Client: What is the target, and where does the binder sit?

Consultant: It is a DUF2188 domain-containing protein from Legionella israelensis, possibly just one domain of it. The binder, a nanobody, covers a helix face and the neighbouring strands. All structures and binding effects discussed here are predicted, not measured.

Client: These are the sequences, each numbered sequentially rather than by an antibody scheme.

Target: MKGKCYSKINDLKKEKRMEAYHVFPHETKGWEVRKTNAREASGYFKTKQAAIDSARALSQAEGIELFIHDRKNKIDEKR

Starting nanobody: QVQLVESGGGLVQAGGSLRLSCAASESISSFAAMGWFRQAPGPEREFVATIISEGGLTYYRNSVKGRFTISRDNAKNTVYLQMNNMKPEDTAVYYCAAIRYGGGTYRGRYDYWGQGTQVTVSS

Here is the predicted structure of the unmutated complex.
Amino acid sequence: MKGKCYSKINDLKKEKRMEAYHVFPHETKGWEVRKTNAREASGYFKTKQAAIDSARALSQAEGIELFIHDRKNKIDEKR
Amino acid sequence: QVQLVESGGGLVQAGGSLRLSCAASESISSFAAMGWFRQAPGPEREFVATIISEGGLTYYRNSVKGRFTISRDNAKNTVYLQMNNMKPEDTAVYYCAAIRYGGGTYRGRYDYWGQGTQVTVSS
């Protein structure tokens, strides 16, 4: 058996230059779709499903990955 | 099951205009997004435009912004691509595609695709 310090997910997070779309909950606007390092959200959606389906459209249009977050994660505290 | 049929392709001179239509076999209100892709001679199909049903948000490939407009007509179950000020580099087979609400996974491609319509821009 073989373990490494990081998984495939960790590899993607270490590659800060890799563009992806992210779906986050938003405290007042429902759900946010945002591209990595974008100054502004691509859109806000009232339901998680609408955000996911819309983000999937964008991620496939640009050929980049999509990550779904159930909580606002600690990434925000470093901005 | 779901069928998307493109029409309106053809030959147009540079600087001209053309409108593509994509008719769906069911109500387009069941789709979260619809869009247009194109493939020229070469290895890769490229994104052109998409319209997101909630909010009516539209997104465009940078090279077509200001020249192309995507729109939808729910009563006709049809999505349109109005192409103005066309250039030879717009020559391609154009494909309509759609994502159904709750139908696919976030890692999947668009759920449904048409067979394509040829657009040729002569200089």
């Amino acid at each position: 058996m073989k373990g490494k310090c990081y998984s495939k997910i960790n590899d993607l997070k270490k590659e800060k230059r890799m563009e992806a779309y992210h779906v986050f909950p938003h405290e007042t606007k429902g759900w946010e779709v945002r591209k990595t390092n974008a100054r502004e959200a691509s859109g806000y959606f009232k339901t998680k499903q609408a955000a996911i389906d819309s983000a999937r459209a964008l991620s496939q249009a640009e050929g980049i990955e999509l990550f779904i977050h159930d909580r606002k994660n600690k990434i925000d505290e470093k901005r | 099951q779901v069928q998307l049929v493109e029409s309106g392709g053809g030959l147009v001179q540079a600087g001209g205009s053309l409108r593509l239509s994509c008719a769906a076999s069911e109500s387009i209100s069941s789709f979260a997004a619809m869009g247009w892709f194109r493939q020229a001679p070469g290895p890769e199909r490229e994104f052109v435009a998409t319209i997101i049903s909630e909010g009516g948000l539209t997104y465009y490939r940078n090279s077509v912004k200001g020249r192309f407009t995507i729109s939808r007509d729910n009563a006709k179950n049809t999505v349109y691509l109005q192409m103005n000020n066309m250039k030879p580099e717009d020559t391609a087979v154009y494909y309509c595609a759609a994502i159904r609400y709750g139908g696919g996974t976030y890692r999947g491609r668009y759920d449904y695709w048409g067979q394509g319509t040829q657009v040729t821009v002569s200089s």

The first step makes the replacements Y101N and G104D in the nanobody's CDR3 loop. What happens?

Consultant: Computed binding goes down. Old and new side chains alike only graze target D53 and R56. Binder R100 takes over from T105 in hydrogen bonding to R56, and T105 gains packing on the target's I52. These contacts don't explain the decline. The start remains the parent sequence, the best so far, on which each step builds.

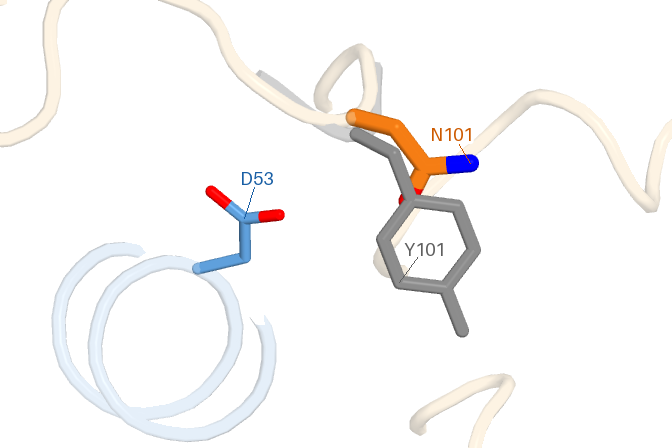
Y101N beside target D53, with the old side chain gray, the new one orange and target residues blue. Here and below, any dashes link polar atoms that lie close in one sampled model; the text follows the consensus of the predictions, so the two can differ.

Client: What about A32Y in CDR1 with D111Y in CDR3?

Consultant: Predicted affinity falls sharply, and no reliable complex emerges. A32 rests against target D53, where tyrosine may be too bulky, and replacing D111 removes the charge that pairs with target R56.

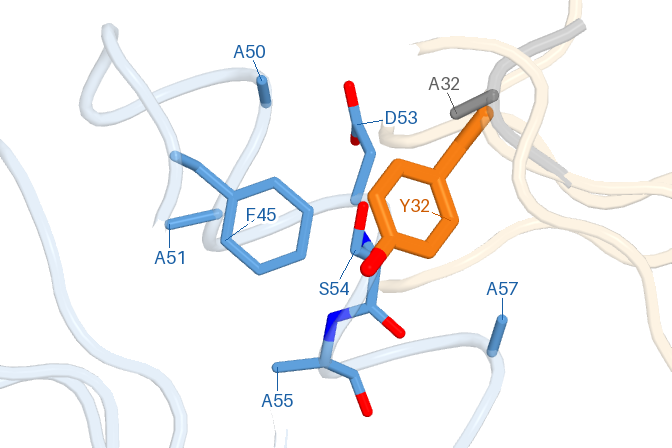
A32Y overlaid on the parent pose, near target A50, D53, S54 and A57.

Client: And Y101R, G104P and G108A, all in CDR3?

Consultant: Predicted binding is improved, and this becomes the parent sequence. R101 packs against target D53, which tyrosine only brushed. The backbones of P104 and binder R100 hydrogen bond to target R56, while A108, like the glycine, makes little contact. Binder T105 trades its R56 bond for packing on target L66 and I68. D111 loses its salt bridge and E54 its bond to target K46's backbone. Replacing flexible glycines may steady the loop, though no replacement is tested alone.

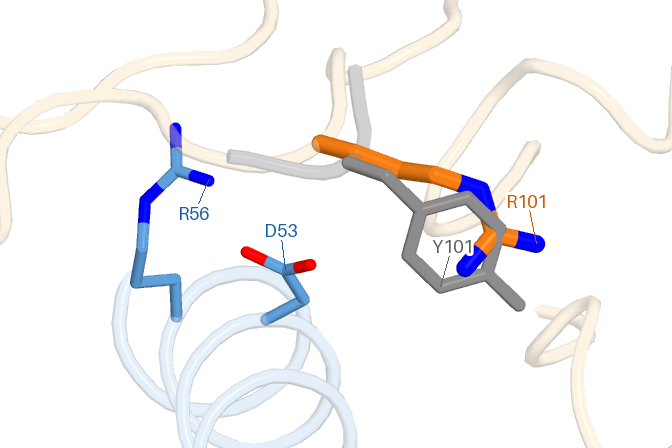
Y101R with target D53 and R56.

Client: What do R101S and Y110Q in CDR3 do?

Consultant: They are predicted to weaken binding greatly. Serine hardly reaches target D53. Glutamine keeps Y110's packing on target Q60 but loses both its packing on A57 and its hydrogen bond to that backbone. Binder P104 also loses its R56 bond, and T105 its L66 contact. D111's salt bridge returns, apparently without compensating.

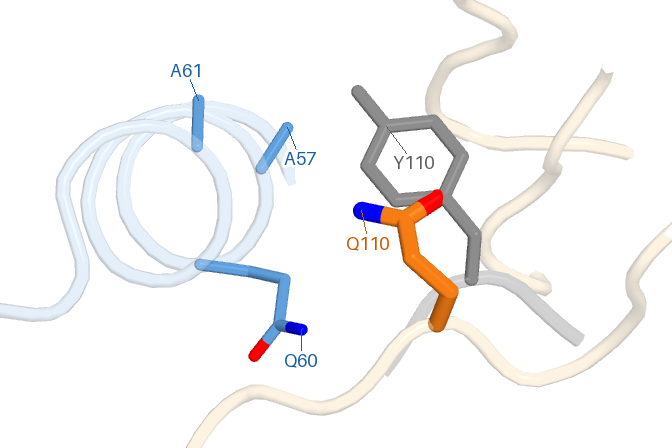
Y110Q with target A57, Q60 and A61.

Client: How about I52V in CDR2, with G102S and G103K in CDR3?

Consultant: Computed binding goes down steeply, with no dependable placement. Binder I52 fits against target F45, S54 and L58, a largely hydrophobic patch that valine may underfill. G102's backbone bonds to target D53, and lysine at 103 could bring positive charge near target R56.

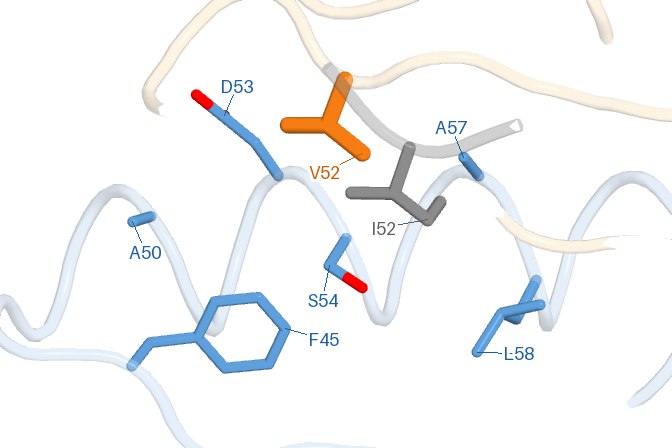
I52V with target F45, S54, A57 and L58.

Client: Suppose we take L57I in CDR2, plus T105L and Y110E in CDR3?

Consultant: Predicted affinity falls a long way, and the pose is uncertain. L57 only skims target S42 and G43, but T105 lies against target R56, L66 and I68, where leucine may fit differently. Glutamate lacks the ring that Y110 lays over target A57 and Q60.

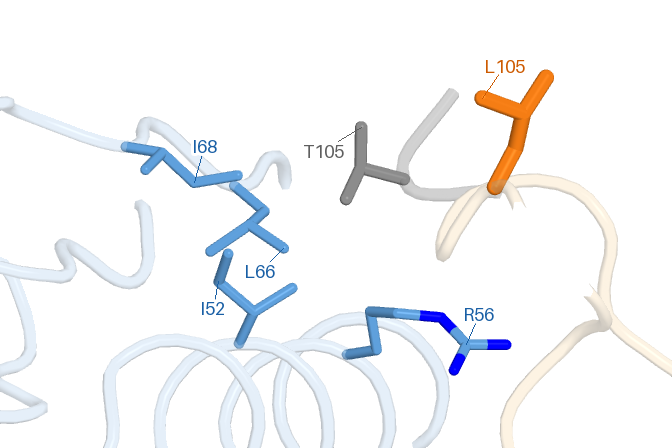
T105L overlaid on the parent pose, with target I52, R56, L66 and I68.

Client: What follows from I99R, P104G and T105S in CDR3?

Consultant: Predicted binding is greatly reduced, leaving no trustworthy pose. I99 packs on target R56 and A57, so arginine there might be repelled. Glycine may loosen the backbone that bonds to R56, and serine gives up a methyl group near target L66 and I68.

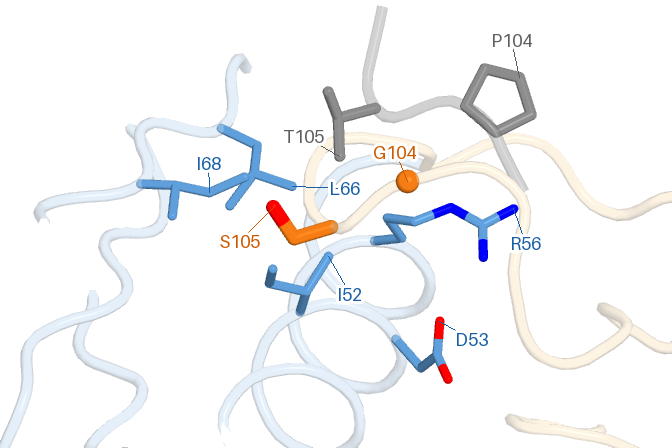
T105S and P104G overlaid on the parent pose, with target D53, R56, L66 and I68.

Client: And I52F with Y59F, both in CDR2?

Consultant: The pair is predicted to weaken binding severely, without a credible complex. Both original residues pack on target L58. Position 59 loses only a hydroxyl, so crowding by the new ring at 52 is a plausible, unproven cause.

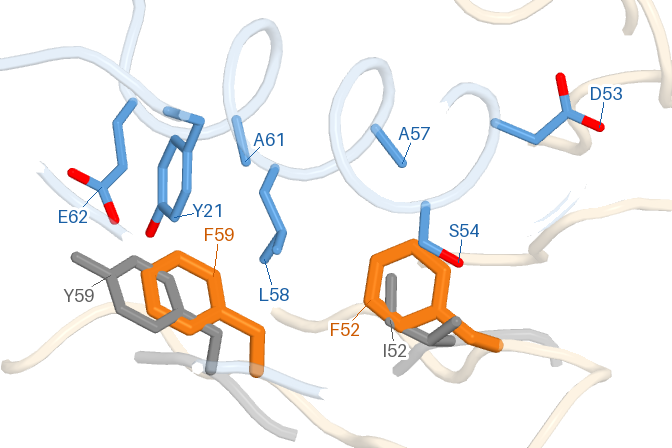
I52F and Y59F with target Y21, S54, A57 and L58.

Client: How do R100L and G103D in CDR3 fare?

Consultant: Computed binding goes far down, and the nanobody has no settled position. R100 bonds to target R56 through its backbone, which leucine retains, and G103 scarcely meets target D53 and R56. The contacts offer no clear explanation.

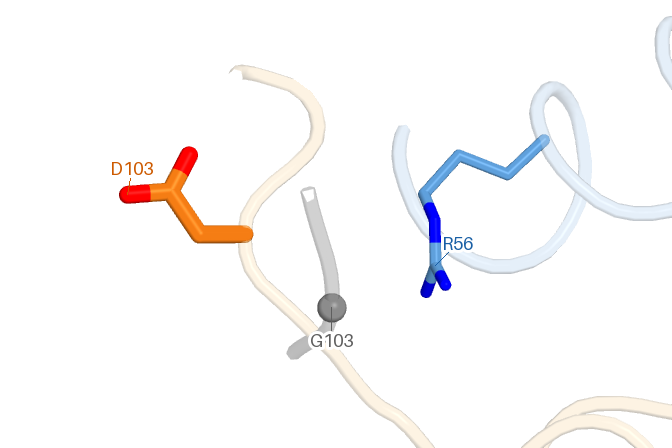
G103D overlaid on the parent pose, beside target R56.

Client: What of A32M in CDR1, Y59P in CDR2 and T105D in CDR3?

Consultant: Predicted affinity falls heavily, with no reliable pose. Methionine may crowd A32's place against target D53. Proline could distort the strand that presents Y59 to target L58, and aspartate would put charge beside the target's hydrophobic L66 and I68.

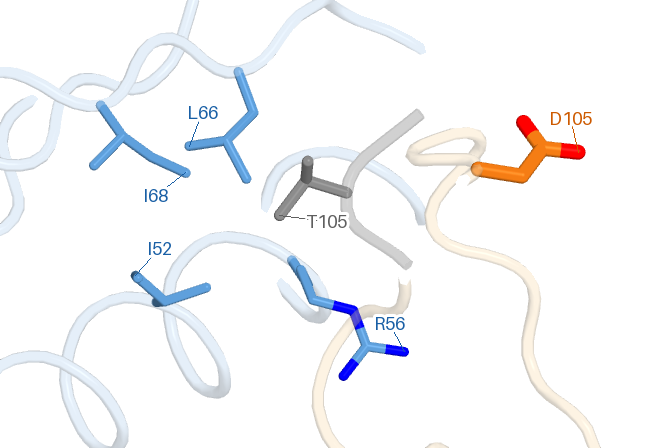
T105D overlaid on the parent pose, with target I52, R56, L66 and I68.

Client: What happens with Y59V in CDR2 and G102F in CDR3?

Consultant: Computed binding goes up, giving a new parent sequence. Valine still packs on target L58. F102 keeps glycine's backbone bond to target D53 and adds packing on Q49. Binder F47, in the framework, gains contact with target E62, and L57 with target S42. The added packing may outweigh the loss of P104's bond to R56 and T105's contact with I68.

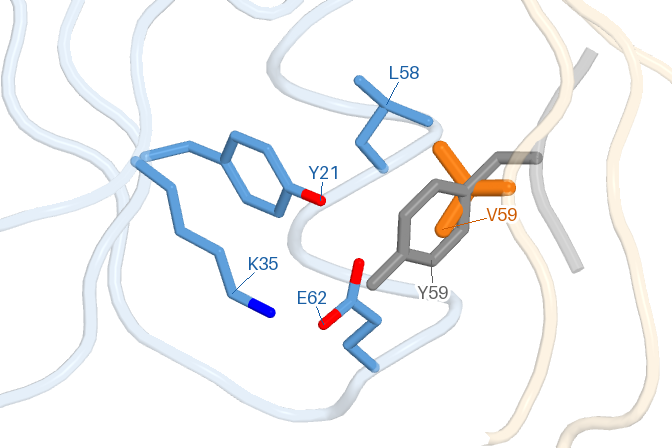
Y59V with target Y21, K35, L58 and E62.

Client: And G103F with R109P, in CDR3?

Consultant: Predicted affinity rises, so both are carried forward. R109 hardly met target Q60, whereas P109 hydrogen bonds to it through the backbone. F103 loses glycine's backbone bond to target R56 and has no lasting target contact. Binder I99 and R100 also release R56, and T105 leaves target L66. A better-set loop shape is possible, but contacts alone don't account for the gain.

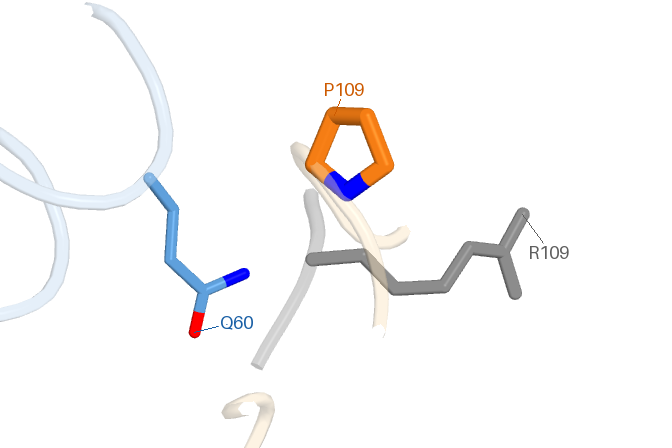
R109P beside target Q60.

Client: What about T50F in CDR2 and F102H in CDR3?

Consultant: Predicted binding is sharply reduced, and no convincing complex forms. T50 lies just at the edge of target L58, perhaps without room for a ring. Histidine is more polar than F102 and may pack less well on target Q49.

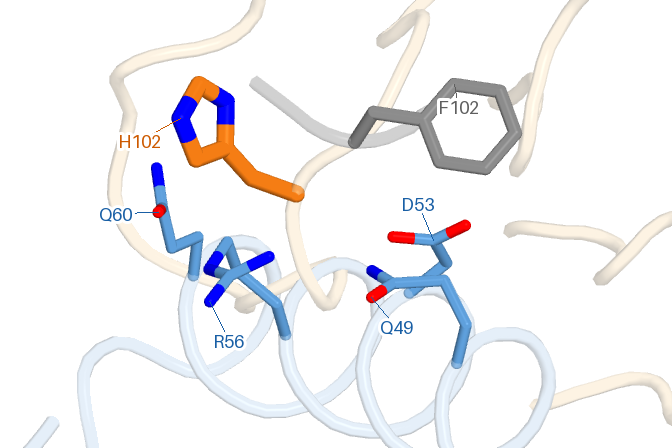
F102H overlaid on the parent pose, with target Q49, D53, R56 and Q60.

Client: How about E54A in CDR2 with I99V in CDR3?

Consultant: Computed binding goes down dramatically, leaving the pose in doubt. Both replacements shorten side chains that touch the target, E54 at F45 and I99 at A57, so they may leave gaps.

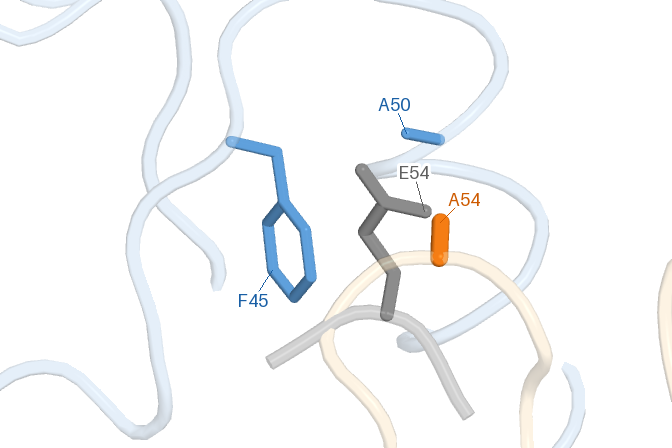
E54A with target F45 and A50.

Client: And L57N in CDR2, with I99L and T105V in CDR3?

Consultant: These are predicted to weaken binding markedly, with no dependable pose. Asparagine makes L57's contact with target S42 polar, and leucine changes the branching against target A57. In this parent, T105 hydrogen bonds to target Q60, which valine's side chain cannot do.

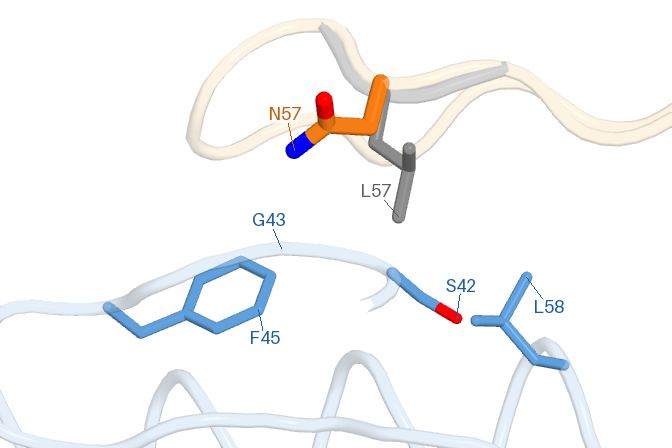
L57N overlaid on the parent pose, with target S42, G43, F45 and L58.

Client: What comes of L57P in CDR2, with F102N and Y106G in CDR3?

Consultant: Predicted affinity falls steeply, and placement is unreliable. Proline may disturb the packing on target S42, and asparagine lacks the ring that meets target Q49. Y106 has no persistent target contact here, though it might support the loop.

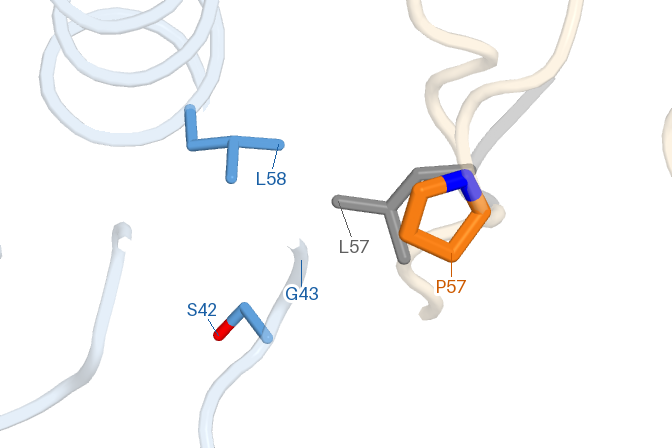
L57P overlaid on the parent pose, with target S42, G43 and L58.

Client: And L57F in CDR2, with Y106R and Y110L in CDR3?

Consultant: Predicted binding is much reduced, without a credible pose. Phenylalanine adds bulk by target S42, and arginine adds charge at a position not steadily touching the target. Leucine cannot reproduce Y110's hydrogen bond to the target's A57 backbone and may cover A57 and A61 less well.

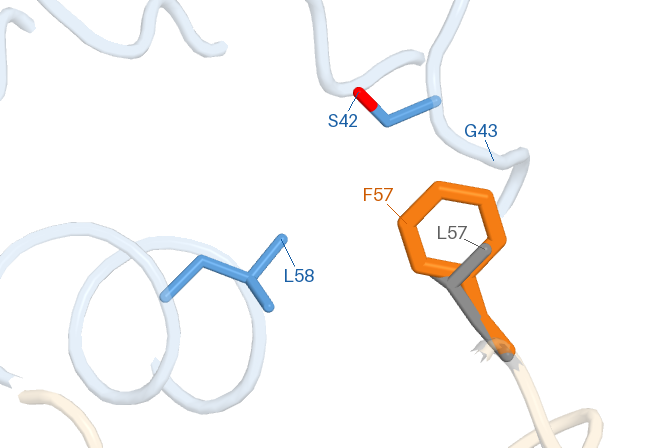
L57F overlaid on the parent pose, with target S42, G43 and L58.

Client: Which design is best overall?

Consultant: The one carrying Y59V, Y101R, G102F, G103F, G104P, G108A and R109P. Its predicted binding is greatly improved over the start, and its modelled interface is confident.

Best design: QVQLVESGGGLVQAGGSLRLSCAASESISSFAAMGWFRQAPGPEREFVATIISEGGLTVYRNSVKGRFTISRDNAKNTVYLQMNNMKPEDTAVYYCAAIRRFFPTYRAPYDYWGQGTQVTVSS

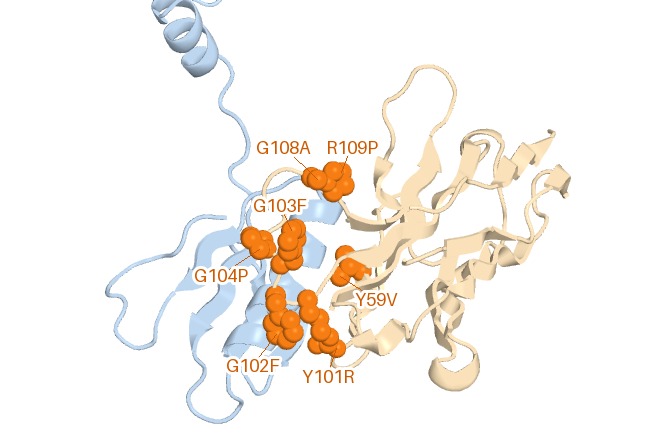
The final complex, with the target pale blue, the binder pale orange and side chains that differ from the start as orange spheres.

Client: What does this target want from a binder?

Consultant: The predictions favor close packing along the helix and adjoining strand. Binder I52 covers target F45, S54 and L58, aided by E54 on F45, L57 on S42 and the compact, hydrophobic V59 on L58. Framework aromatics F37 and F47 meet target A61, while a small A32 fits against D53.

In CDR3, they favor isoleucine at 99 on target A57, phenylalanine at 102 on Q49 with a backbone bond to D53, and tyrosine at 110 for both its ring and its hydroxyl. Binder T105's hydroxyl and the backbones of A108 and P109 engage target Q60. A salt bridge to target R56 appears dispensable.

They disfavor enlarging binder A32, resizing I52, making position 102 polar, and replacing L57, I99, T105 or Y110. Because every replacement comes with others, these warnings about individual positions remain inferences.